Client: What surface does this binder cover?

Consultant: The target is a YheU family protein from Legionellaceae. Two helices of the 81-residue minibinder cover its N-terminal loop, the following helix, an aromatic patch on its strands and its C-terminal tip.

Client: Here is the target: MIEIDSSLLSKAHLDSLISQIIAQKAAYDGADKRGIDEKKQQLLQQIQQGLSVIVYDAKDHFYDVISAEEFQKSCP

And the starting binder: NNPSGLPYAERSRNARRILARAINKVLARILKAGDETGDAPGSIRFLTRVIDRTLERMDEREPQTLAEMERIAEAVLAELQ

A model of the two together, with the target as the first chain:
Amino acid sequence: MIEIDSSLLSKAHLDSLISQIIAQKAAYDGADKRGIDEKKQQLLQQIQQGLSVIVYDAKDHFYDVISAEEFQKSCP
Amino acid sequence: NNPSGLPYAERSRNARRILARAINKVLARILKAGDETGDAPGSIRFLTRVIDRTLERMDEREPQTLAEMERIAEAVLAELQ
């Protein structure tokens, strides 16, 4: 997995990327649209606080947001 | 020791960190241009193409240094623009 440096993303790019990630997960989970907006705000806060990181999985060709702790475990 | 020709997936620990640095350098240039055009989804699709092509090139060329990886990423960006 490759970390995408979120500090390099403008507000517009960050919003677009997070919406794309959530839309992928919502199609998988079938979440409603109200829950999607709340999850988007939650992820944006976690990224801003450094608690979560944006990653790209080059094997399966998708972006994701995972906890910073989880990312460190995936890169031993 | 460490024979040449190793798959990058098998030796990804250090290469992954070096690769991320090279990609994020190119990322900054793509995003700056995308902000000027106002097409964030298009810029992200283009970024994805750049990342995937760069990884393909690195598997083919097996770069040994950060400078080589950066040159590959920049060449891919220039090729796809």

How are swaps judged?

Consultant: Each design is compared with the incumbent, the best so far, from which it is made. All structures and outcomes are computed, and none is confirmed by experiment.

Client: Evaluate S43T: better binder, worse, or equivalent?

Consultant: A better predicted binder, so the swap stays. On helix 2, serine only grazes target H13, while threonine packs against it. The added methyl probably improves the fit against that ring.

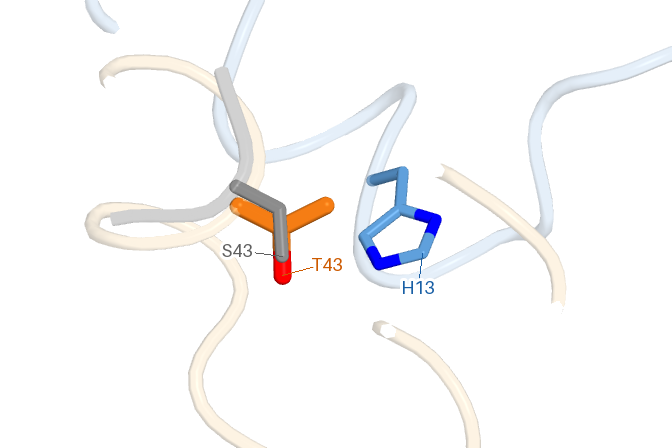
S43T beside target H13, with the old side chain gray, the new one orange and target residues blue. The close-ups each come from a single predicted structure, whose polar contacts are dashed; only those that persist from model to model count as bonds in the text.

Client: R13V with A28W: good idea or bad?

Consultant: Bad; predicted binding drops sharply. On helix 1, valine loses the arginine's hydrogen bonds to target Q72, while tryptophan sits against target L8, as alanine does. Lost bonds or excess bulk could be responsible.

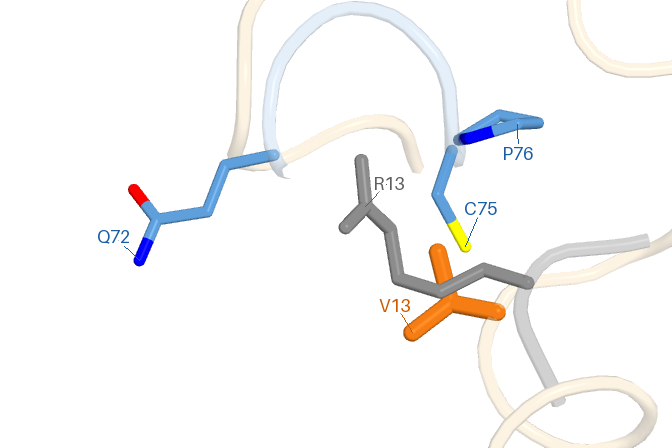
R13V with target Q72, C75 and P76.

Client: Is S12G stronger than the incumbent?

Consultant: No, it is modelled as equivalent. Glycine gives up a faint touch between helix 1 and target C75, which apparently matters little.

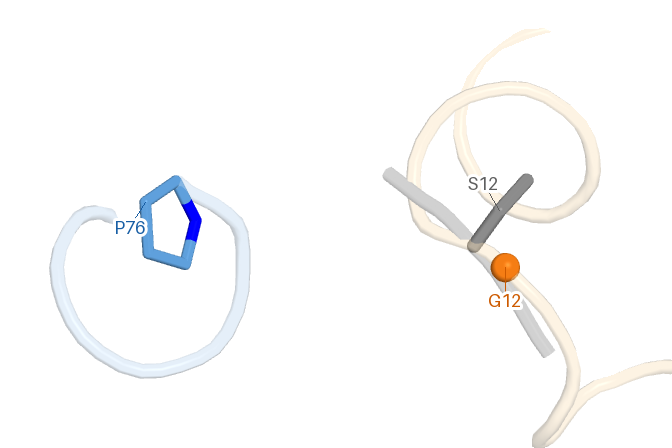
S12G near target P76.

Client: Does A20L favour or disfavour binding?

Consultant: It disfavours predicted binding. On helix 1, alanine skims target I2 and E3, whereas leucine presses on E3. A larger, greasy group may fit poorly beside that acidic loop residue.

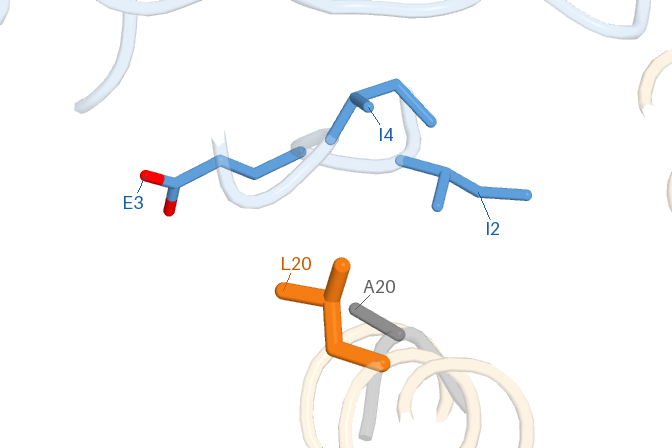
A20L with target I2, E3 and I4.

Client: Verdict on N24Y?

Consultant: Neutral, by prediction. This helix 1 asparagine hydrogen-bonds to the backbone of target E3 and D5. Tyrosine loses those bonds but still lies against target D5 and L8, where its broad ring may compensate.

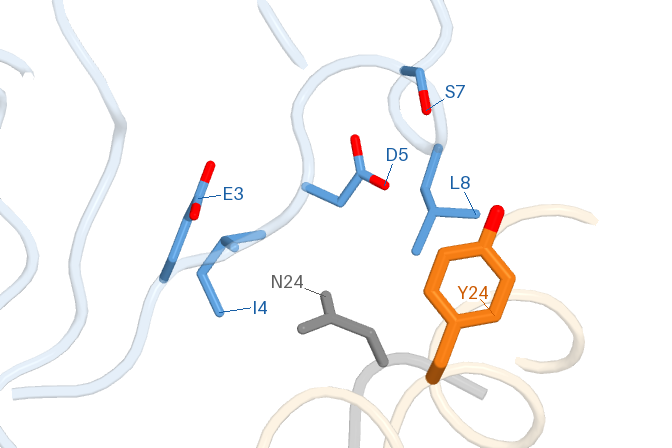
N24Y with target E3, I4, D5 and L8.

Client: Evaluate L19A with A40P: better, worse, or equivalent?

Consultant: Better in the model, and both join S43T. Shortening residue 19 on helix 1 removes its contact with target I2. On helix 2, proline reaches target A12 as well as H13, and its rigid ring may steady the helix start. Neither swap can be credited alone.

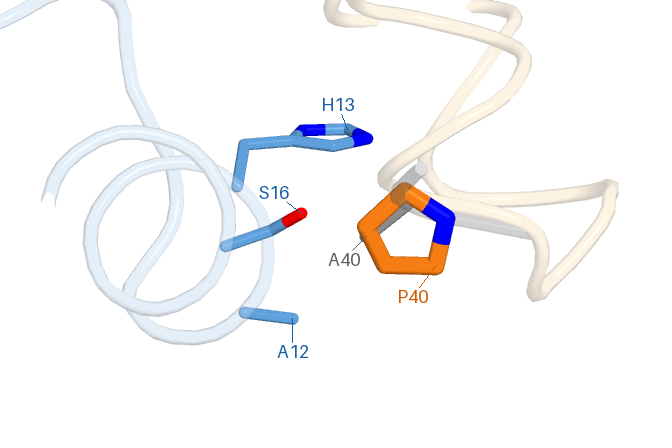
A40P with target A12, H13 and S16.

Client: R13V with I51H: good idea or bad?

Consultant: Bad; expected affinity falls steeply. Residue 13 shifts from target P76 to C75. On helix 2, histidine keeps the isoleucine's contact with target Y56, adds target I4 and hydrogen-bonds to target Y63. Burying a polar ring may cost more than those contacts repay, though valine could share the blame.

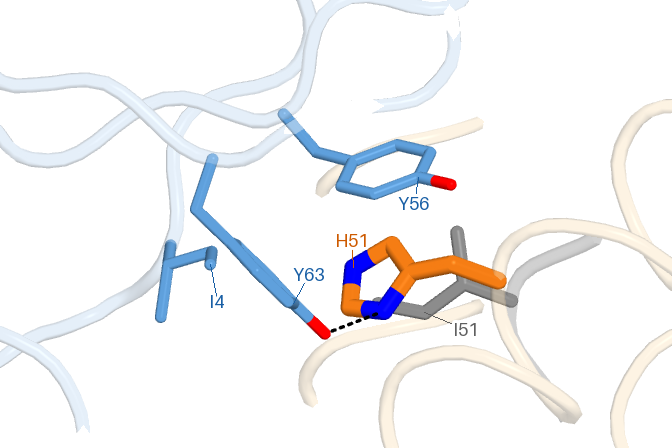
I51H with target I4, Y56 and Y63.

Client: Is A9Y with P41E stronger than the incumbent?

Consultant: No, equivalent in prediction. On helix 1, alanine brushes target M1, while tyrosine rests on target I2. Residue 41 only skims target S16 either way. Binder P40 loses target A12, so gains and losses may cancel.

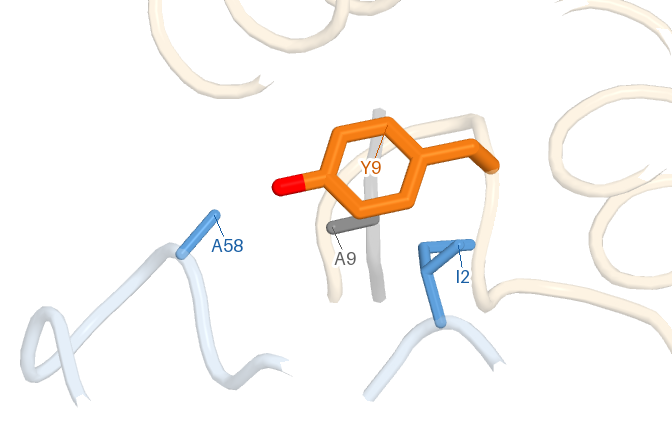
A9Y with target I2 and A58.

Client: Does R11M with N24L favour or disfavour binding?

Consultant: It strongly disfavours modelled binding. Residue 11 has no lasting target contact in either form. Leucine stays against target D5 and L8 but cannot make the asparagine's backbone bonds. Tyrosine loses those harmlessly, so perhaps leucine compensates less well, or R11M costs something indirectly.

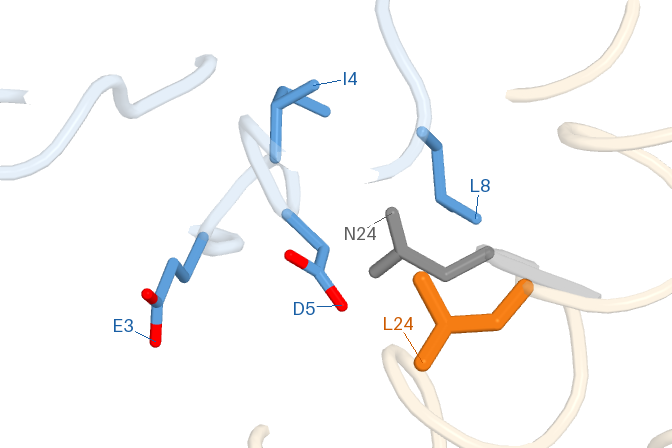
N24L with target E3, I4, D5 and L8.

Client: Verdict on R16Q?

Consultant: Neutral, as computed. On helix 1, the arginine's packing against target C75 gives way to a glancing contact with target I2, suggesting that this packing is dispensable.

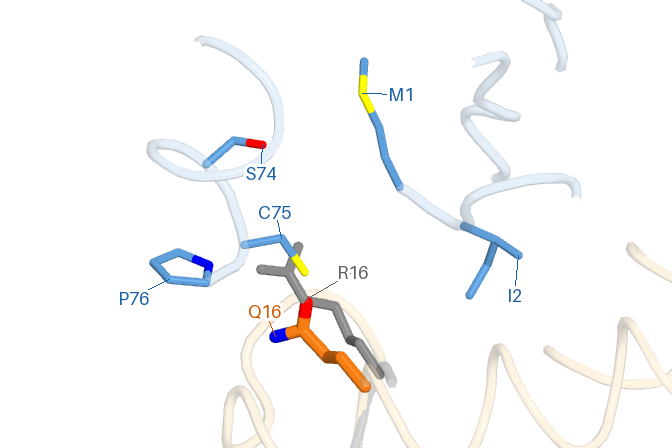
R16Q with target M1, I2, S74, C75 and P76.

Client: Evaluate R13W: better, worse, or equivalent?

Consultant: Predicted to be equivalent. Arginine leans on target P76 and tryptophan hardly reaches it, so arginine itself seems unnecessary here.

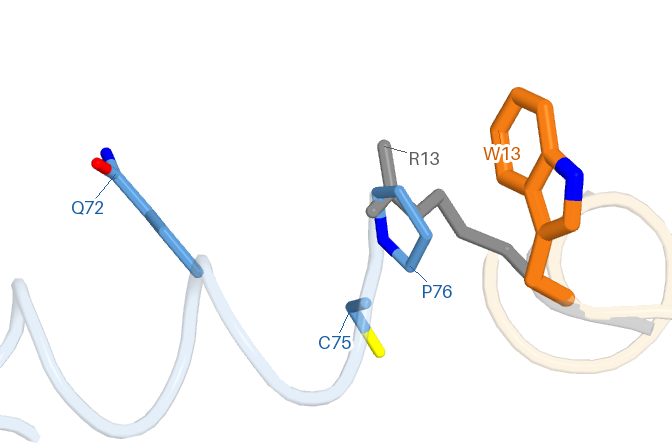
R13W with target Q72, C75 and P76.

Client: L31A with D52L: good idea or bad?

Consultant: Bad; predicted binding drops. On helix 1, L31 spans target L8, L9 and H13, but alanine reaches only L9. On helix 2, leucine still touches target Y56 but forfeits the aspartate's hydrogen bonds to target Y56 and H61. Either loss could matter.

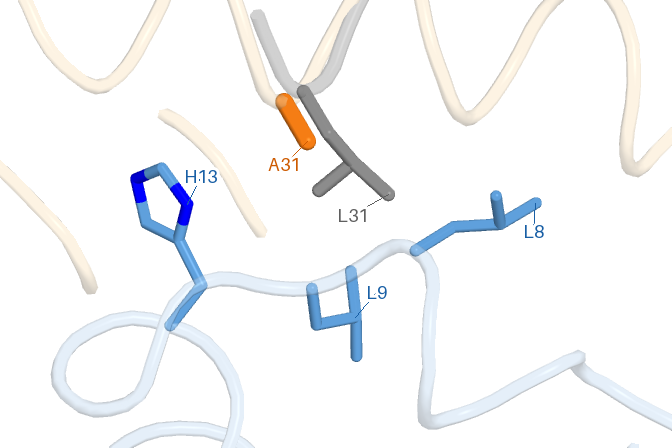
L31A with target L8, L9 and H13.

Client: Is R13K with L27P stronger than the incumbent?

Consultant: No, far weaker in the model. Residue 13 keeps its charge and moves from target P76 to C75. Residue 27 leaves target I4 and merely grazes target L8. Proline in the middle of helix 1 is the likelier culprit, since it interrupts helical hydrogen bonding, but its effect isn't isolated.

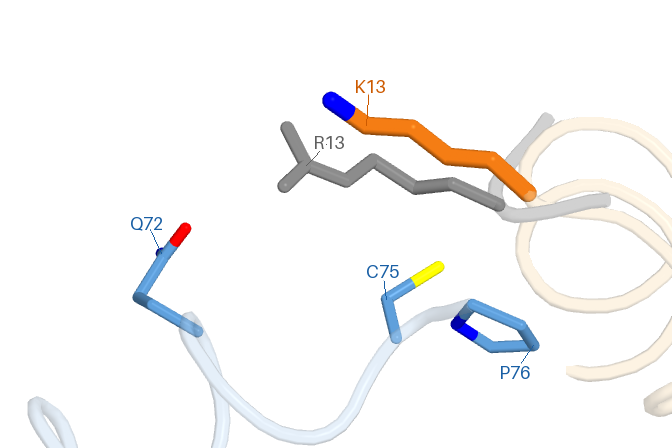
R13K with target Q72, C75 and P76.

Client: Does S12I with I18M favour or disfavour binding?

Consultant: It favours predicted binding, and both swaps enter the incumbent. Neither helix 1 position holds a steady contact with the target before or after, so the contacts don't explain the gain.

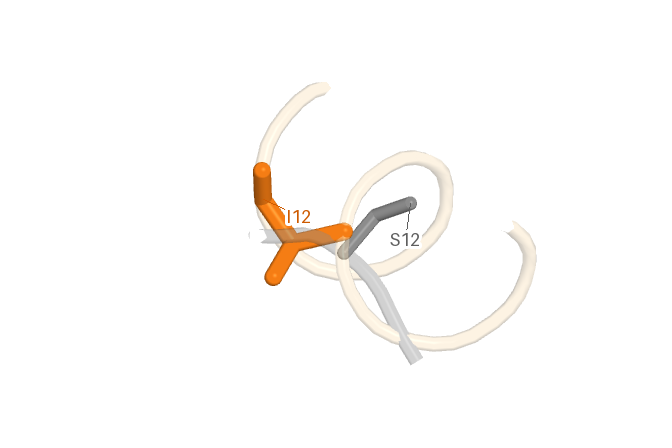
S12I, with no target residue close enough to draw.

Client: Verdict on R13A with L27Q?

Consultant: Highly detrimental, by prediction. Alanine lets go of target P76, while residue 27 only skims the target's N-terminal loop either way. Binder N24 also loses its bonds to the backbone of target E3 and D5, so the pair may unsettle how helix 1 sits.

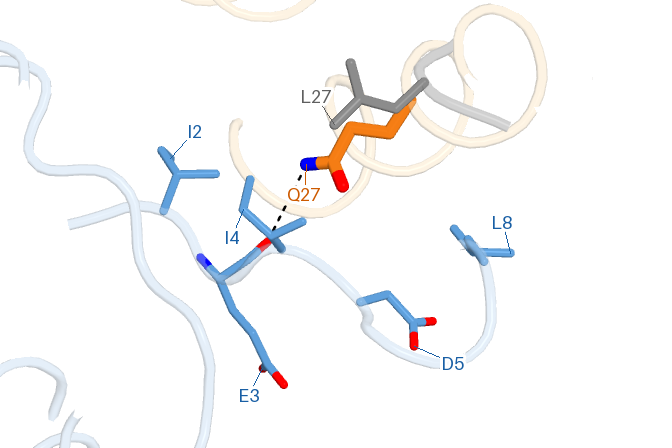
L27Q with target I2, E3, I4, D5 and L8.

Client: Evaluate N24K: better, worse, or equivalent?

Consultant: A worse predicted binder. Lysine keeps the packing on target D5 and L8 and forms a salt bridge with D5, but loses the backbone bonds. A flexible, charged chain may replace them less well than a tyrosine ring does.

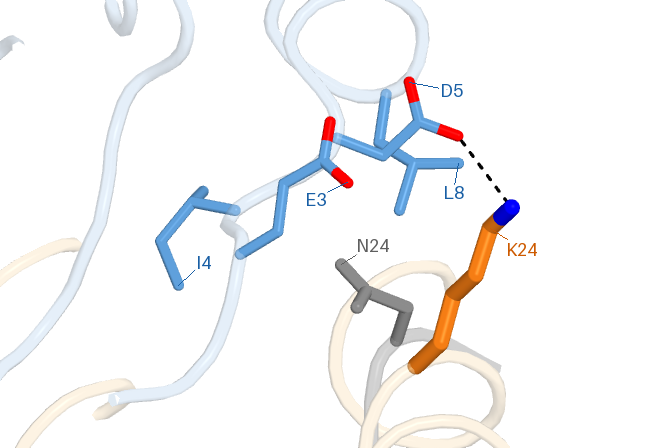
N24K with target E3, I4, D5 and L8.

Client: L31K: good idea or bad?

Consultant: Bad; computed binding drops sharply. Lysine keeps target L9 and H13 and adds S10, but loses L8. Binder A28 also leaves target L8, and binder D35 loses its bond to target H13. A charge probably disrupts this largely hydrophobic patch.

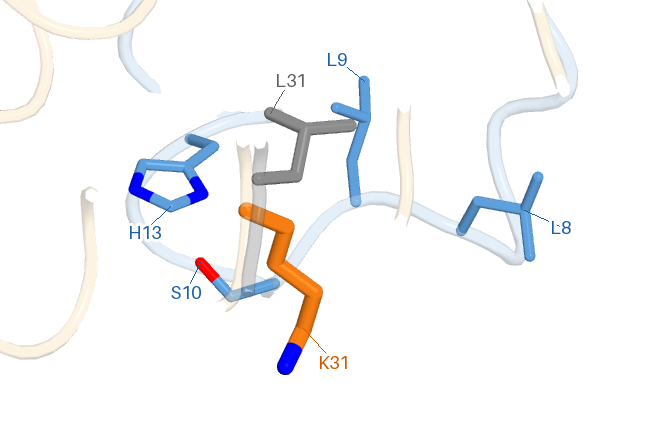
L31K with target L8, L9, S10 and H13.

Client: Which design is best overall?

Consultant: The one carrying S12I, I18M, L19A, A40P and S43T. It is predicted to bind far better than the start, with a confidently modelled interface.

Its sequence is: NNPSGLPYAERIRNARRMAARAINKVLARILKAGDETGDPPGTIRFLTRVIDRTLERMDEREPQTLAEMERIAEAVLAELQ

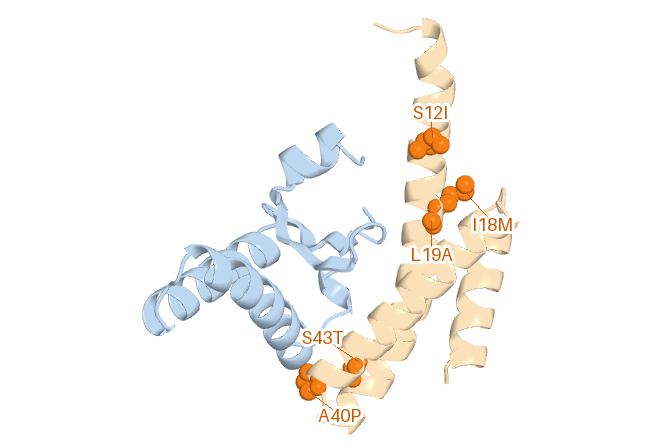
The final complex, with the target pale blue, the binder pale orange and side chains that differ from the start as orange spheres.

Client: What does this target want from a binder?

Consultant: On helix 1, the predictions favour leucine at 31 against target L8, L9 and H13, with D35 bonding to target S10 and H13. Position 20 suits a small side chain. Position 24 suits asparagine, which bonds to the target's loop backbone, though tyrosine is tolerated.

On helix 2, they favour threonine at 43 against target H13. The best design also sets P40 on target A12 and H13, I44 on target S16 and L17, and L55 on target I2. It meets target Y56 and Y63 with nonpolar I51 and hydrogen bonds from T48 and D52.

The predictions argue against lysine at binder position 24 or 31, and leucine at 20. Leucine at 24 or 52, proline or glutamine at 27, tryptophan at 28, alanine at 31, histidine at 51, and valine, alanine or lysine at 13 also warrant caution, though each appears only alongside another swap.